# An antibody Fv against a bacterial DUF4258 protein

The starting design is an antibody Fv that sits across a helix and neighbouring strands and loops of its target, a bacterial DUF4258 domain-containing protein. Every structure and outcome here comes from a model's prediction, not from an experiment.

Target: MRWILGWKWTDHVISQMKERNIQENLIELTLDNPDEIAVGNRERKIYQKKFEDKLLRVIVDGDKIITAYFTKKISKYLSKGESK

Starting design: VH: QVQLQQSDAELVKPGASVKISCKASGYNITDDIMHWAKQKPEQGLEWIGYIFQEYGITKYNEKFKGKATLTADKSSSTAYMQLNSLTSEDSAVYFCKRNSFDHWGQGTTLTVSS VL: DIQMTQSPASLSVSVGETVTITCRASENIGYRLAWYQQKQGKSPQLLVYAADRLADGVPSRFSGSGSGTQYSLKINSLQSEDFGSYYCQHTRKSPHTFGGGTRLEIK

Predicted complex (target, then binder):
């Protein structure tokens, strides 16, 4: 397990992010300055940030990163106004 | 290995602008987040903001919005910080720092003097 | 913004003594705290990240501790090369605020 900027990263999550081609910097930006934070199962927080045409969703539990993934279903997850 | 080389010290007049550079060797500067910090003599460090050029993302400390502008150029592997409307309060050493590793530029001393 | 209150501002100690520097955050920062050493005329260098993890190559006489809002850097058996300034910085959220610094002078 590694601590990167105060977040706990398991070897499993690190490997998973590499397999998904998700840079650690994008996860960090999402945690630092999210577009929106949702509440998921077990009161986990889901930090969300748009990068180009995709939304990065970072699921955390306290100070621990559980998983992260990209989705193109931006309107499904963001409650932003549709006027833009 | 990785090195961040900053531009030389500047002596400028109040009201002018300056552009401080930070050139990366050993990696391309656009592949990582770059932070900037200010340190006045005998004072603490202040975080200015960061840029992640690949995604066109910048974030500024509110104190420095309008004062500092962060840019980067992929072809030269160089990050820039422009400081506008200079006053004596801007006299400081300015550092660039790579996000993912403890790599710092050597610092650029800015002196704003009448 | 999260404020970082660092103490003491300066300290004069002898080689071989033990030093403790503290930082208090204005709100919970969840271990997202780093300690830097800066020798005069040089760039800062990372000592500790994630509150208690030693950076590569840092001597084991340095240690970090703390949680929530209260954090400390401890230097056991101070060496002459340890003089300089020390800063904490949180990275909980932007802006990434530094503590005011501690100047460590060797008697």
């Amino acid at each position: 397990m590694r601590w990167i900027l105060g977040w706990k990263w398991t070897d499993h999550v690190i490997s998973q992010m590499k397999e998904r081609n998700i840079q650690e910097n994008l996860i960090e930006l999402t945690l630092d300055n999210p577009d929106e934070i949702a509440v998921g199962n077990r009161e986990r927080k889901i930090y969300q940030k748009k990068f180009e045409d995709k939304l990065l969703r970072v699921i955390v539990d306290g100070d621990k990163i559980i998983t992260a993934y990209f989705t193109k279903k931006i309107s499904k997850y963001l409650s932003k106004g549709e006027s833009k | 290995q990785v090195q961040l080389q900053q531009s030389d010290a500047e002596l400028v007049k109040p009201g002018a602008s300056v552009k401080i550079s930070c050139k990366a060797s050993g990696y391309n500067i656009t592949d990582d987040i770059m932070h900037w910090a200010k340190q006045k003599p005998e004072q603490g460090l202040e975080w200015i903001g960061y840029i992640f050029q690949e995604y066109g993302i910048t974030k500024y400390n509110e104190k420095f919005k309008g004062k500092a502008t962060l840019t980067a150029d992929k072809s030269s592997s160089t990050a820039y910080m422009q400081l506008n409307s200079l006053t004596s309060e801007d006299s400081a050493v300015y550092f660039c720092k790579r996000n993912s590793f403890d790599h710092w530029g050597q610092g650029t001393t800015l002196t704003v003097s009448s | 913004d999260i404020q970082m209150t660092q103490s003491p501002a300066s300290l004069s100690v002898s080689v071989g003594e033990t030093v403790t520097i503290t930082c208090r955050a204005s709100e919970n920062i969840g271990y997202r705290l780093a300690w830097y050493q800066q020798k005069q005329g040089k760039s800062p260098q990372l000592l500790v990240y994630a509150a208690d993890r030693l950076a590569d190559g840092v001597p084991s006489r340095f240690s970090g501790s703390g949680s929530g809002t209260q954090y400390s850097l401890k230097i056991n058996s101070l060496q002459s090369e340890d003089f300089g300034s020390y800063y904490c910085q949180h990275t909980r959220k932007s802006p990434h605020t530094f503590g005011g610094g501690t100047r460590l002078e060797i008697k």

Binder residues carry H: or L: for the heavy or light chain, and target residues have no prefix. Numbering runs sequentially along each chain.

H:Ile33, H:Tyr50, H:Phe52, H:Tyr55 and H:Ile57 cover a hydrophobic patch formed by Leu26, Leu29 and Phe51. Around it, H:Asp32, H:Asn99 and H:Ser100 hydrogen-bond to Asn25, while H:Tyr50, L:Ser94 and L:His96 do the same with Asp32. The light chain also surrounds Trp3, and L:Arg32 lies along Leu5, Gly6 and Trp7, forming a salt bridge with Asp63.

Each round mutates the template, meaning the best design so far, and is judged against it.

Round 1. Tighter or looser binding after H: isoleucine 57 to valine? Prediction: neither, really. This CDR-H2 residue trades contact with Phe51 for contact with Leu29. One hydrophobic partner seems about as good as the other, and the template stays.

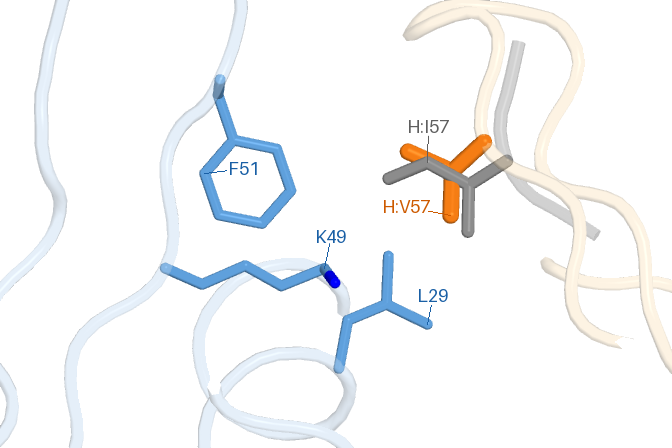
H: isoleucine 57 to valine beside the target's Leu29, Lys49 and Phe51, with the old side chain gray, the new one orange and target residues blue. Throughout, dashed lines are the polar contacts of just the one model drawn; some don't hold up in repeat predictions, and the text doesn't count them.

Round 2. Is H: isoleucine 33 to serine favourable or unfavourable? Prediction: strongly unfavourable. Isoleucine in CDR-H1 rests against Asn25 and Leu29, whereas the serine variant cannot be placed reliably on the target. A small polar group probably leaves the leucine without the cover it needs.

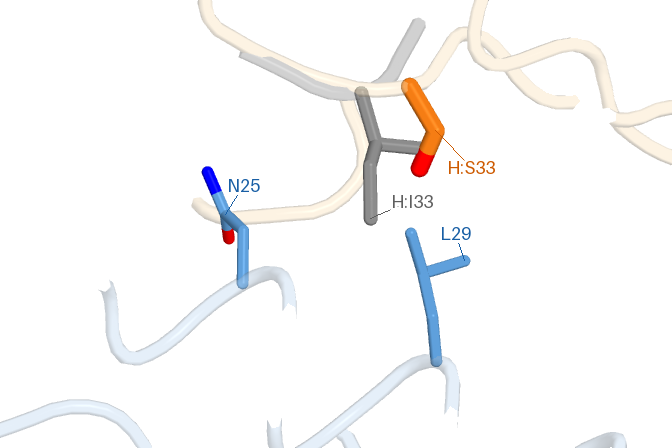
H: isoleucine 33 to serine, with Asn25 and Leu29.

Round 3. Would you keep or drop H: isoleucine 33 to aspartate plus H: tyrosine 55 to tryptophan? Prediction: drop it; binding suffers badly. The originals meet Asn25 and Leu29, and Leu26 and Phe51, respectively, but the variant has no trustworthy pose. Given round 2, a charge beside Leu29 is the likelier problem, though the tryptophan's effect cannot be separated.

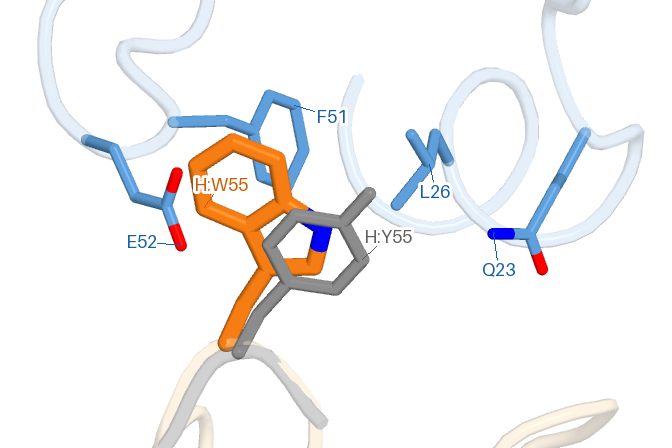
H: tyrosine 55 to tryptophan, laid onto the earlier design's pose near Gln23, Leu26 and Phe51.

Round 4. What is the expected outcome of L: aspartate 52 to serine? Prediction: probably improved binding, so this becomes the template. Neither residue at this CDR-L2 position keeps a steady hold on the target. The mutation removes a negative charge, but the contacts do not explain the gain.

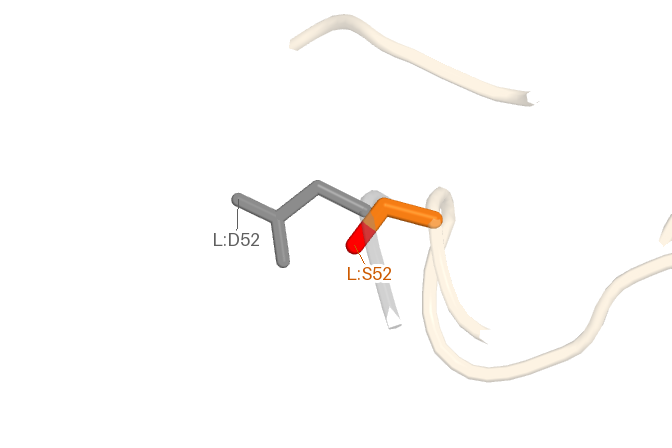
L: aspartate 52 to serine, with no target residue close enough to draw.

Round 5. What does L: glycine 30 to proline do to binding? Prediction: it weakens binding. Both residues only graze Gly6 and Asp63, and L:Thr91 even gains contact with Leu5. The cost may lie in CDR-L1 itself, since glycine allows backbone shapes that other residues resist.

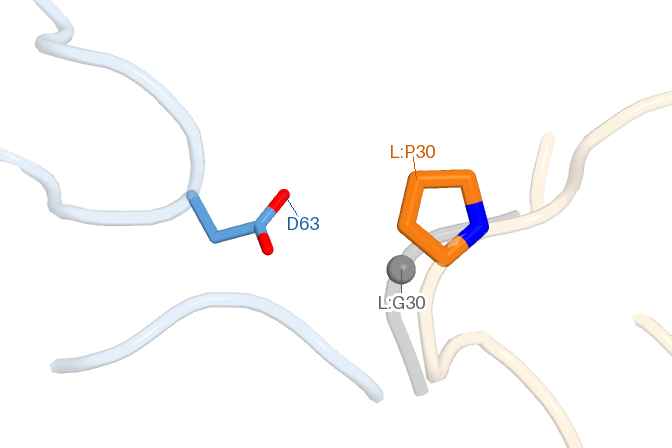
L: glycine 30 to proline, near Asp63.

Round 6. Tighter or looser after L: arginine 32 to isoleucine and L: alanine 50 to lysine? Prediction: much looser. Isoleucine lies against Leu5 and Gly6 but gives up Trp7 and the Asp63 salt bridge. Lysine finds no stable partner where alanine brushed Gly6, and the pose moves. Losing Asp63's polar partner plausibly hurts, but either mutation could be responsible.

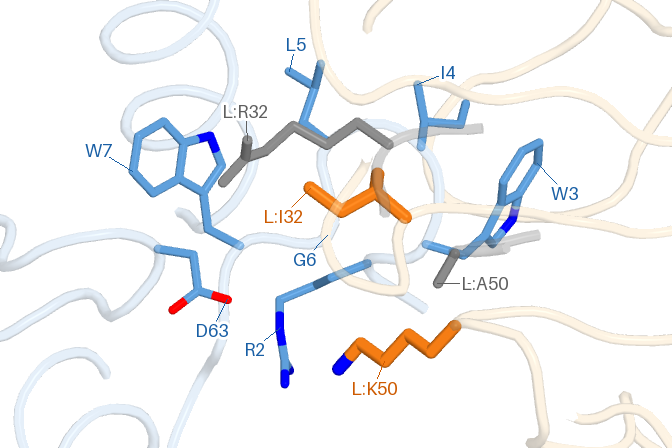
L: arginine 32 to isoleucine and L: alanine 50 to lysine, with Trp3, Leu5, Gly6, Trp7 and Asp63.

Round 7. Are L: alanine 50 to valine and L: arginine 53 to isoleucine favourable together? Prediction: they look neutral, so the template stands. Valine settles against Trp3 and Gly6, and isoleucine skims Trp3, which the arginine does not steadily reach in this template. L:Arg32 gains a hydrogen bond to the Gly6 backbone, while H:Tyr50 loses packing against Asp32. These changes may cancel.

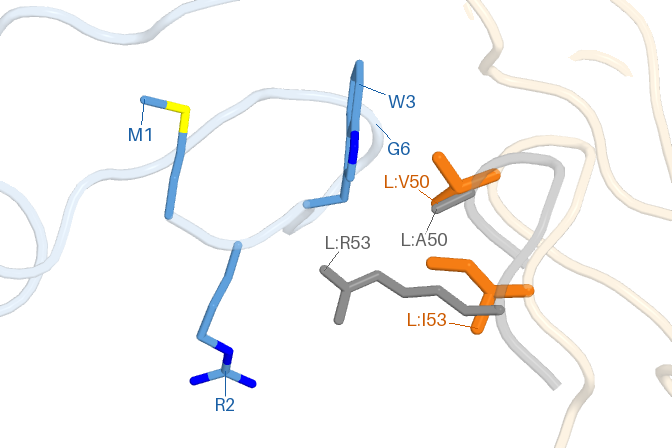
L: alanine 50 to valine and L: arginine 53 to isoleucine, with Trp3 and Gly6.

Round 8. Keep or drop H: phenylalanine 52 to proline? Prediction: drop it; binding suffers. The CDR-H2 ring spans Asn25, Leu26 and Leu29, while proline reaches only Leu29. The Fv shifts, gaining contact with Trp3 and Ile4 but losing the H:Asp32 hydrogen bond to Asn25 and the Asp63 salt bridge. The broad ring probably helps seat the Fv on the helix.

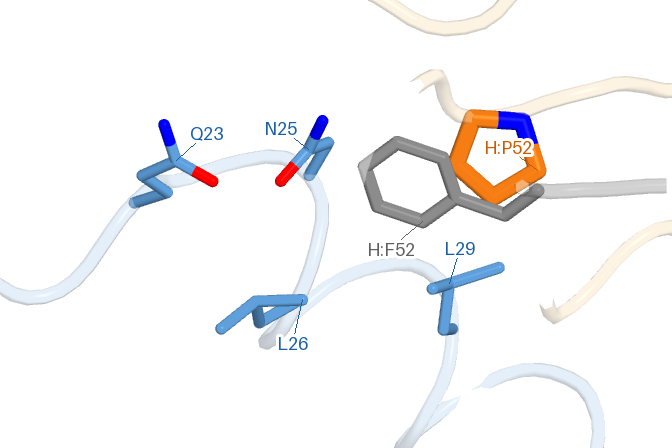
H: phenylalanine 52 to proline, with Asn25, Leu26 and Leu29.

Round 9. What should we expect from L: glycine 30 to asparagine? Prediction: probably diminished binding. Asparagine adds Gly62 to glycine's faint contacts with Gly6 and Asp63. The light chain gains packing at Trp3 and Leu5, but the L:Arg32 salt bridge to Asp63 disappears. As with proline, the loop seems to prefer glycine.

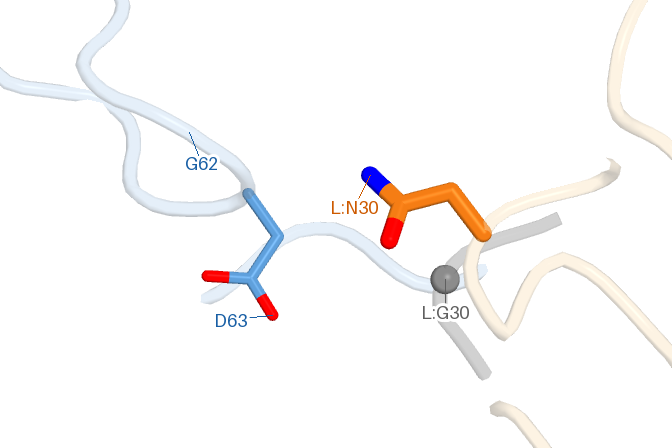
L: glycine 30 to asparagine, near Gly62 and Asp63.

Round 10. What does L: tyrosine 31 to phenylalanine do? Prediction: nothing notable; binding holds steady. Tyrosine lightly touches Gly6 and Asp63, and phenylalanine sits more firmly against Asp63. The hydroxyl appears dispensable, but the template keeps it.

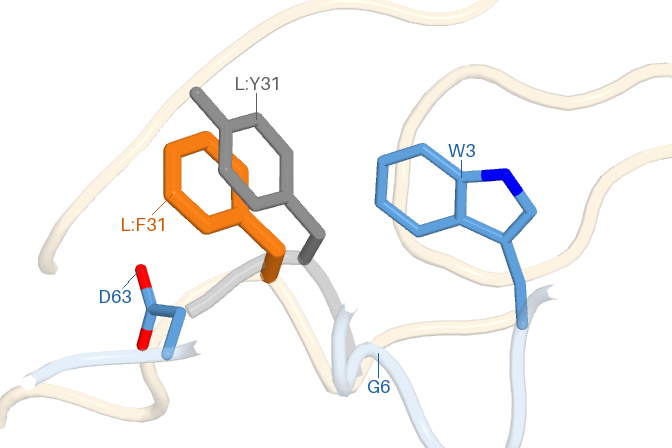
L: tyrosine 31 to phenylalanine, with Trp3, Gly6 and Asp63.

Round 11. Tighter or looser after L: alanine 50 to glycine? Prediction: looser. Alanine brushes Gly6, while glycine makes only glancing contact with Ile4, Leu5 and Gly6. H:Tyr50 loses packing against Asp32, but that also happens in the neutral round 7. Perhaps a small hydrophobic side chain helps steady CDR-L2.

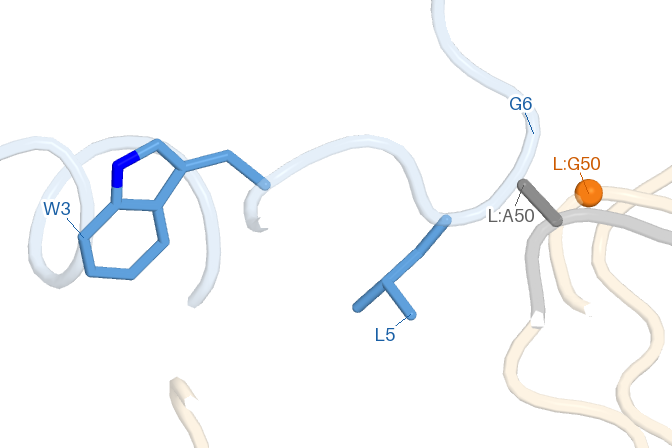
L: alanine 50 to glycine, with Trp3, Leu5 and Gly6.

Round 12. Is H: aspartate 31 to asparagine with H: aspartate 32 to glutamate favourable or unfavourable? Prediction: unfavourable. Position 31 stays marginal, brushing Gln23 as well as Asn25. At 32, the hydrogen bond to Asn25 fades to slight contact. Glutamate may be too long for that bond, although the pair is only tested together.

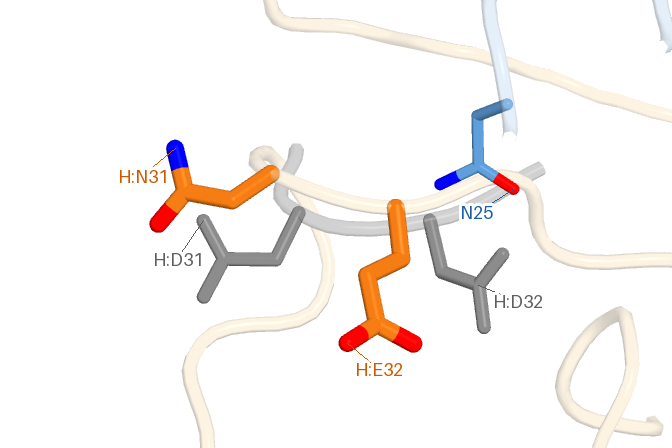
H: aspartate 31 to asparagine and H: aspartate 32 to glutamate, beside Asn25.

Round 13. Would you keep H: isoleucine 57 to methionine? Prediction: drop it; binding suffers. Methionine retains Phe51 and extends to Lys49, while H:Tyr50 loses packing against Asp32. Since valine is tolerated, this site may prefer a compact, branched side chain to a long, flexible one.

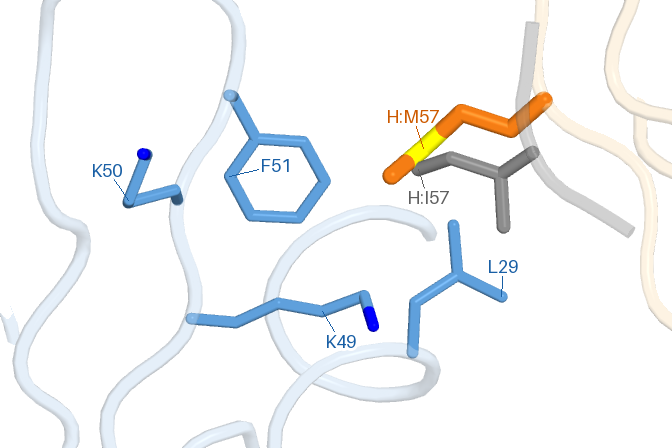
H: isoleucine 57 to methionine, with Leu29, Lys49 and Phe51.

Round 14. What is the expected outcome of L: arginine 32 to histidine plus L: lysine 93 to arginine? Prediction: probably improved binding, and both enter the template. Histidine keeps Gly6 and Trp7 and replaces the salt bridge with hydrogen bonds to Asp63 and the Leu5 backbone. Position 93 only grazes Asp32 either way. New hydrogen bonds also link the L:Tyr31 backbone to Asp63 and H:Glu54 to Gln23. A compact ring bridging both target loops is an appealing explanation, but neither mutation is tested alone.

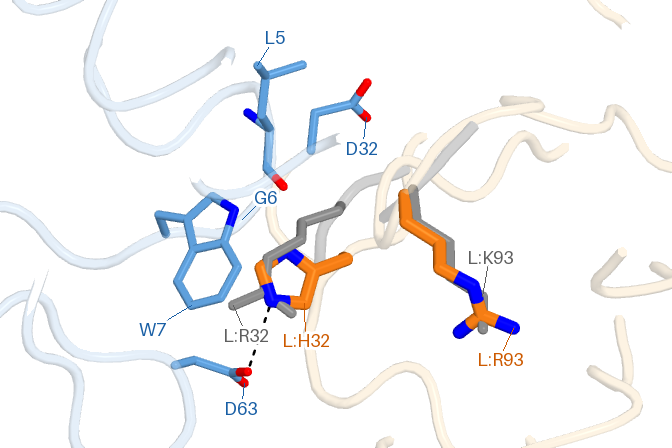
L: arginine 32 to histidine and L: lysine 93 to arginine, with Leu5, Gly6, Trp7, Asp32 and Asp63.

Round 15. What does L: glycine 30 to valine do to binding? Prediction: it weakens binding sharply. Valine presses against Asp63, which glycine merely brushes. Asp63 loses its hydrogen bonds with L:Tyr31 and L:His32, and Tyr47 loses its bond with L:Arg92. Again, replacing this glycine seems to disturb the loop's fit.

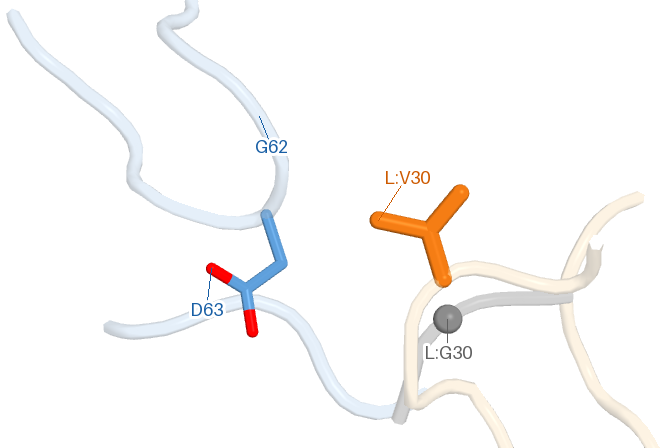
L: glycine 30 to valine, near Gly62 and Asp63.

Round 16. Tighter or looser after L: arginine 92 to tyrosine? Prediction: looser. This CDR-L3 arginine lies against Trp7 and hydrogen-bonds to Tyr47, whereas tyrosine only skims Leu31, Lys45 and Tyr47. The rigid ring apparently cannot match arginine's flexible reach.

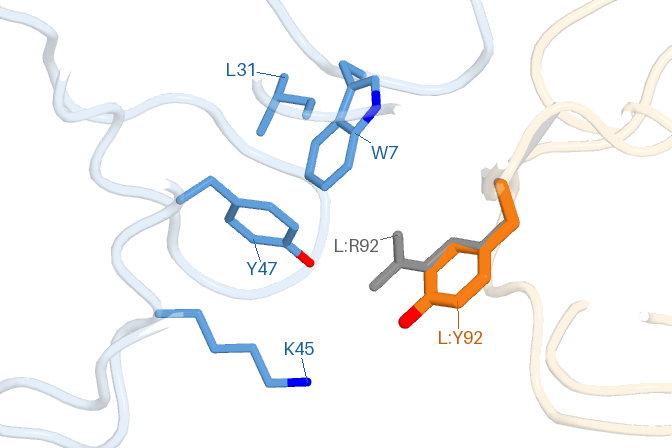
L: arginine 92 to tyrosine, with Trp7, Leu31, Lys45 and Tyr47.

Round 17. Is H: tyrosine 55 to valine favourable or unfavourable? Prediction: favourable, and it joins the template. Valine keeps Leu26 but gives up tyrosine's hydrogen bond to Gln23. L:Tyr31 gains contact with Trp3, while like charges draw close: H:Asp32 to Glu28, and L:Arg92 to Lys45. A smaller hydrophobic group may sit more comfortably, though these mixed changes do not clearly explain the gain.

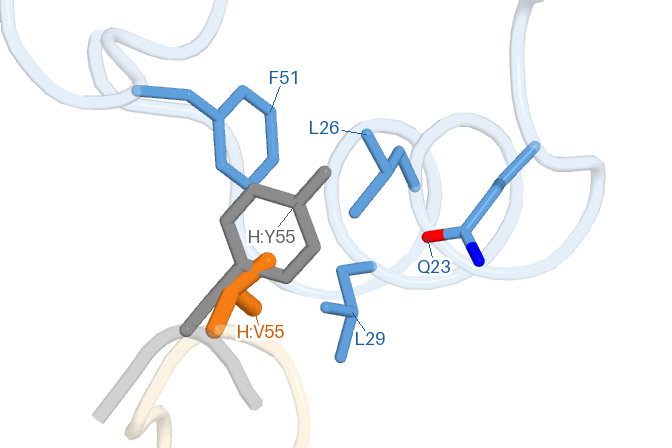
H: tyrosine 55 to valine, with Gln23, Leu26, Leu29 and Phe51.

Round 18. Keep or drop H: phenylalanine 52 to methionine with L: tyrosine 49 to lysine? Prediction: drop it; binding suffers. Methionine preserves the contacts with Asn25, Leu26 and Leu29, and the H:Asp31 backbone gains a hydrogen bond to Asn25. Lysine, at a framework position, loses tyrosine's contact with Trp3. Removing either aromatic ring could account for the decline.

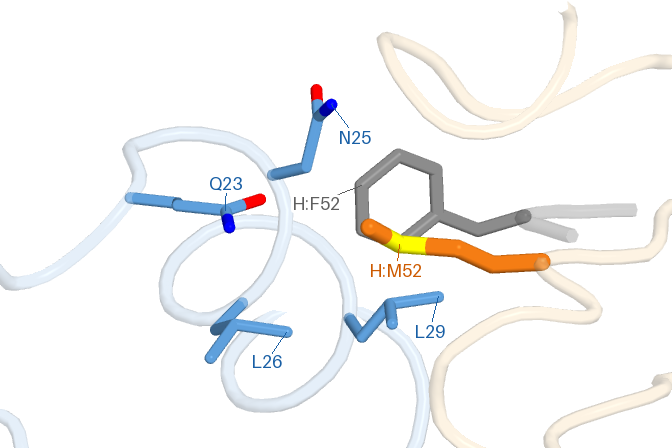
H: phenylalanine 52 to methionine, with Asn25, Leu26 and Leu29.

The best design is the template from round 17. It carries L: aspartate 52 to serine, L: arginine 32 to histidine, L: lysine 93 to arginine and H: tyrosine 55 to valine. Its interface is confidently modelled, and its predicted binding is far better than the starting design's.

Final design: VH: QVQLQQSDAELVKPGASVKISCKASGYNITDDIMHWAKQKPEQGLEWIGYIFQEVGITKYNEKFKGKATLTADKSSSTAYMQLNSLTSEDSAVYFCKRNSFDHWGQGTTLTVSS VL: DIQMTQSPASLSVSVGETVTITCRASENIGYHLAWYQQKQGKSPQLLVYAASRLADGVPSRFSGSGSGTQYSLKINSLQSEDFGSYYCQHTRRSPHTFGGGTRLEIK

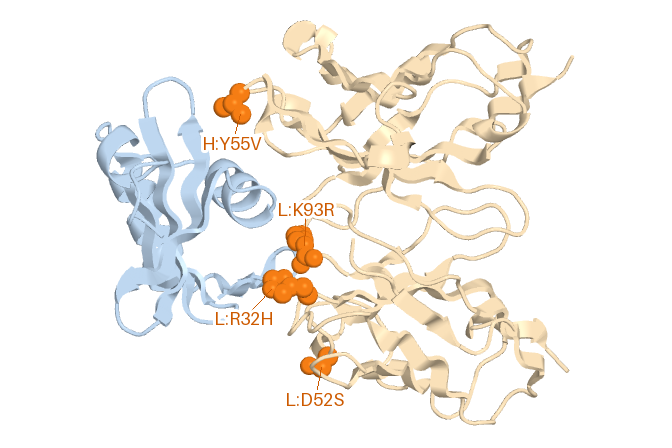
The final complex, with the target pale blue, the binder pale orange and side chains that differ from the start as orange spheres.

## What this target wants

The predictions favour hydrophobic cover for Leu26, Leu29 and Phe51: isoleucine at H:33, phenylalanine at H:52, valine at H:55 and a compact, branched residue at H:57. Around that patch, the best model has hydrogen bonds from H:Asp32 to Asn25, from H:Asn99 to Glu28, and from H:Tyr50, L:Ser94 and L:His96 to Asp32. These last four binder positions are never varied.

On the light chain, the predictions favour glycine at L:30 and a polar partner for Asp63 at L:32, with histidine doing best alongside L:Arg93. They also favour arginine at L:92 for Trp7 and Tyr47, a small hydrophobic residue at L:50 and serine at L:52. Aromatic rings at L:31 and L:49 flank Trp3 in the best model.

They argue against polar or charged residues at H:33, proline at H:52, methionine at H:57, glycine at L:50, tyrosine at L:92 and every tested replacement for L:Gly30.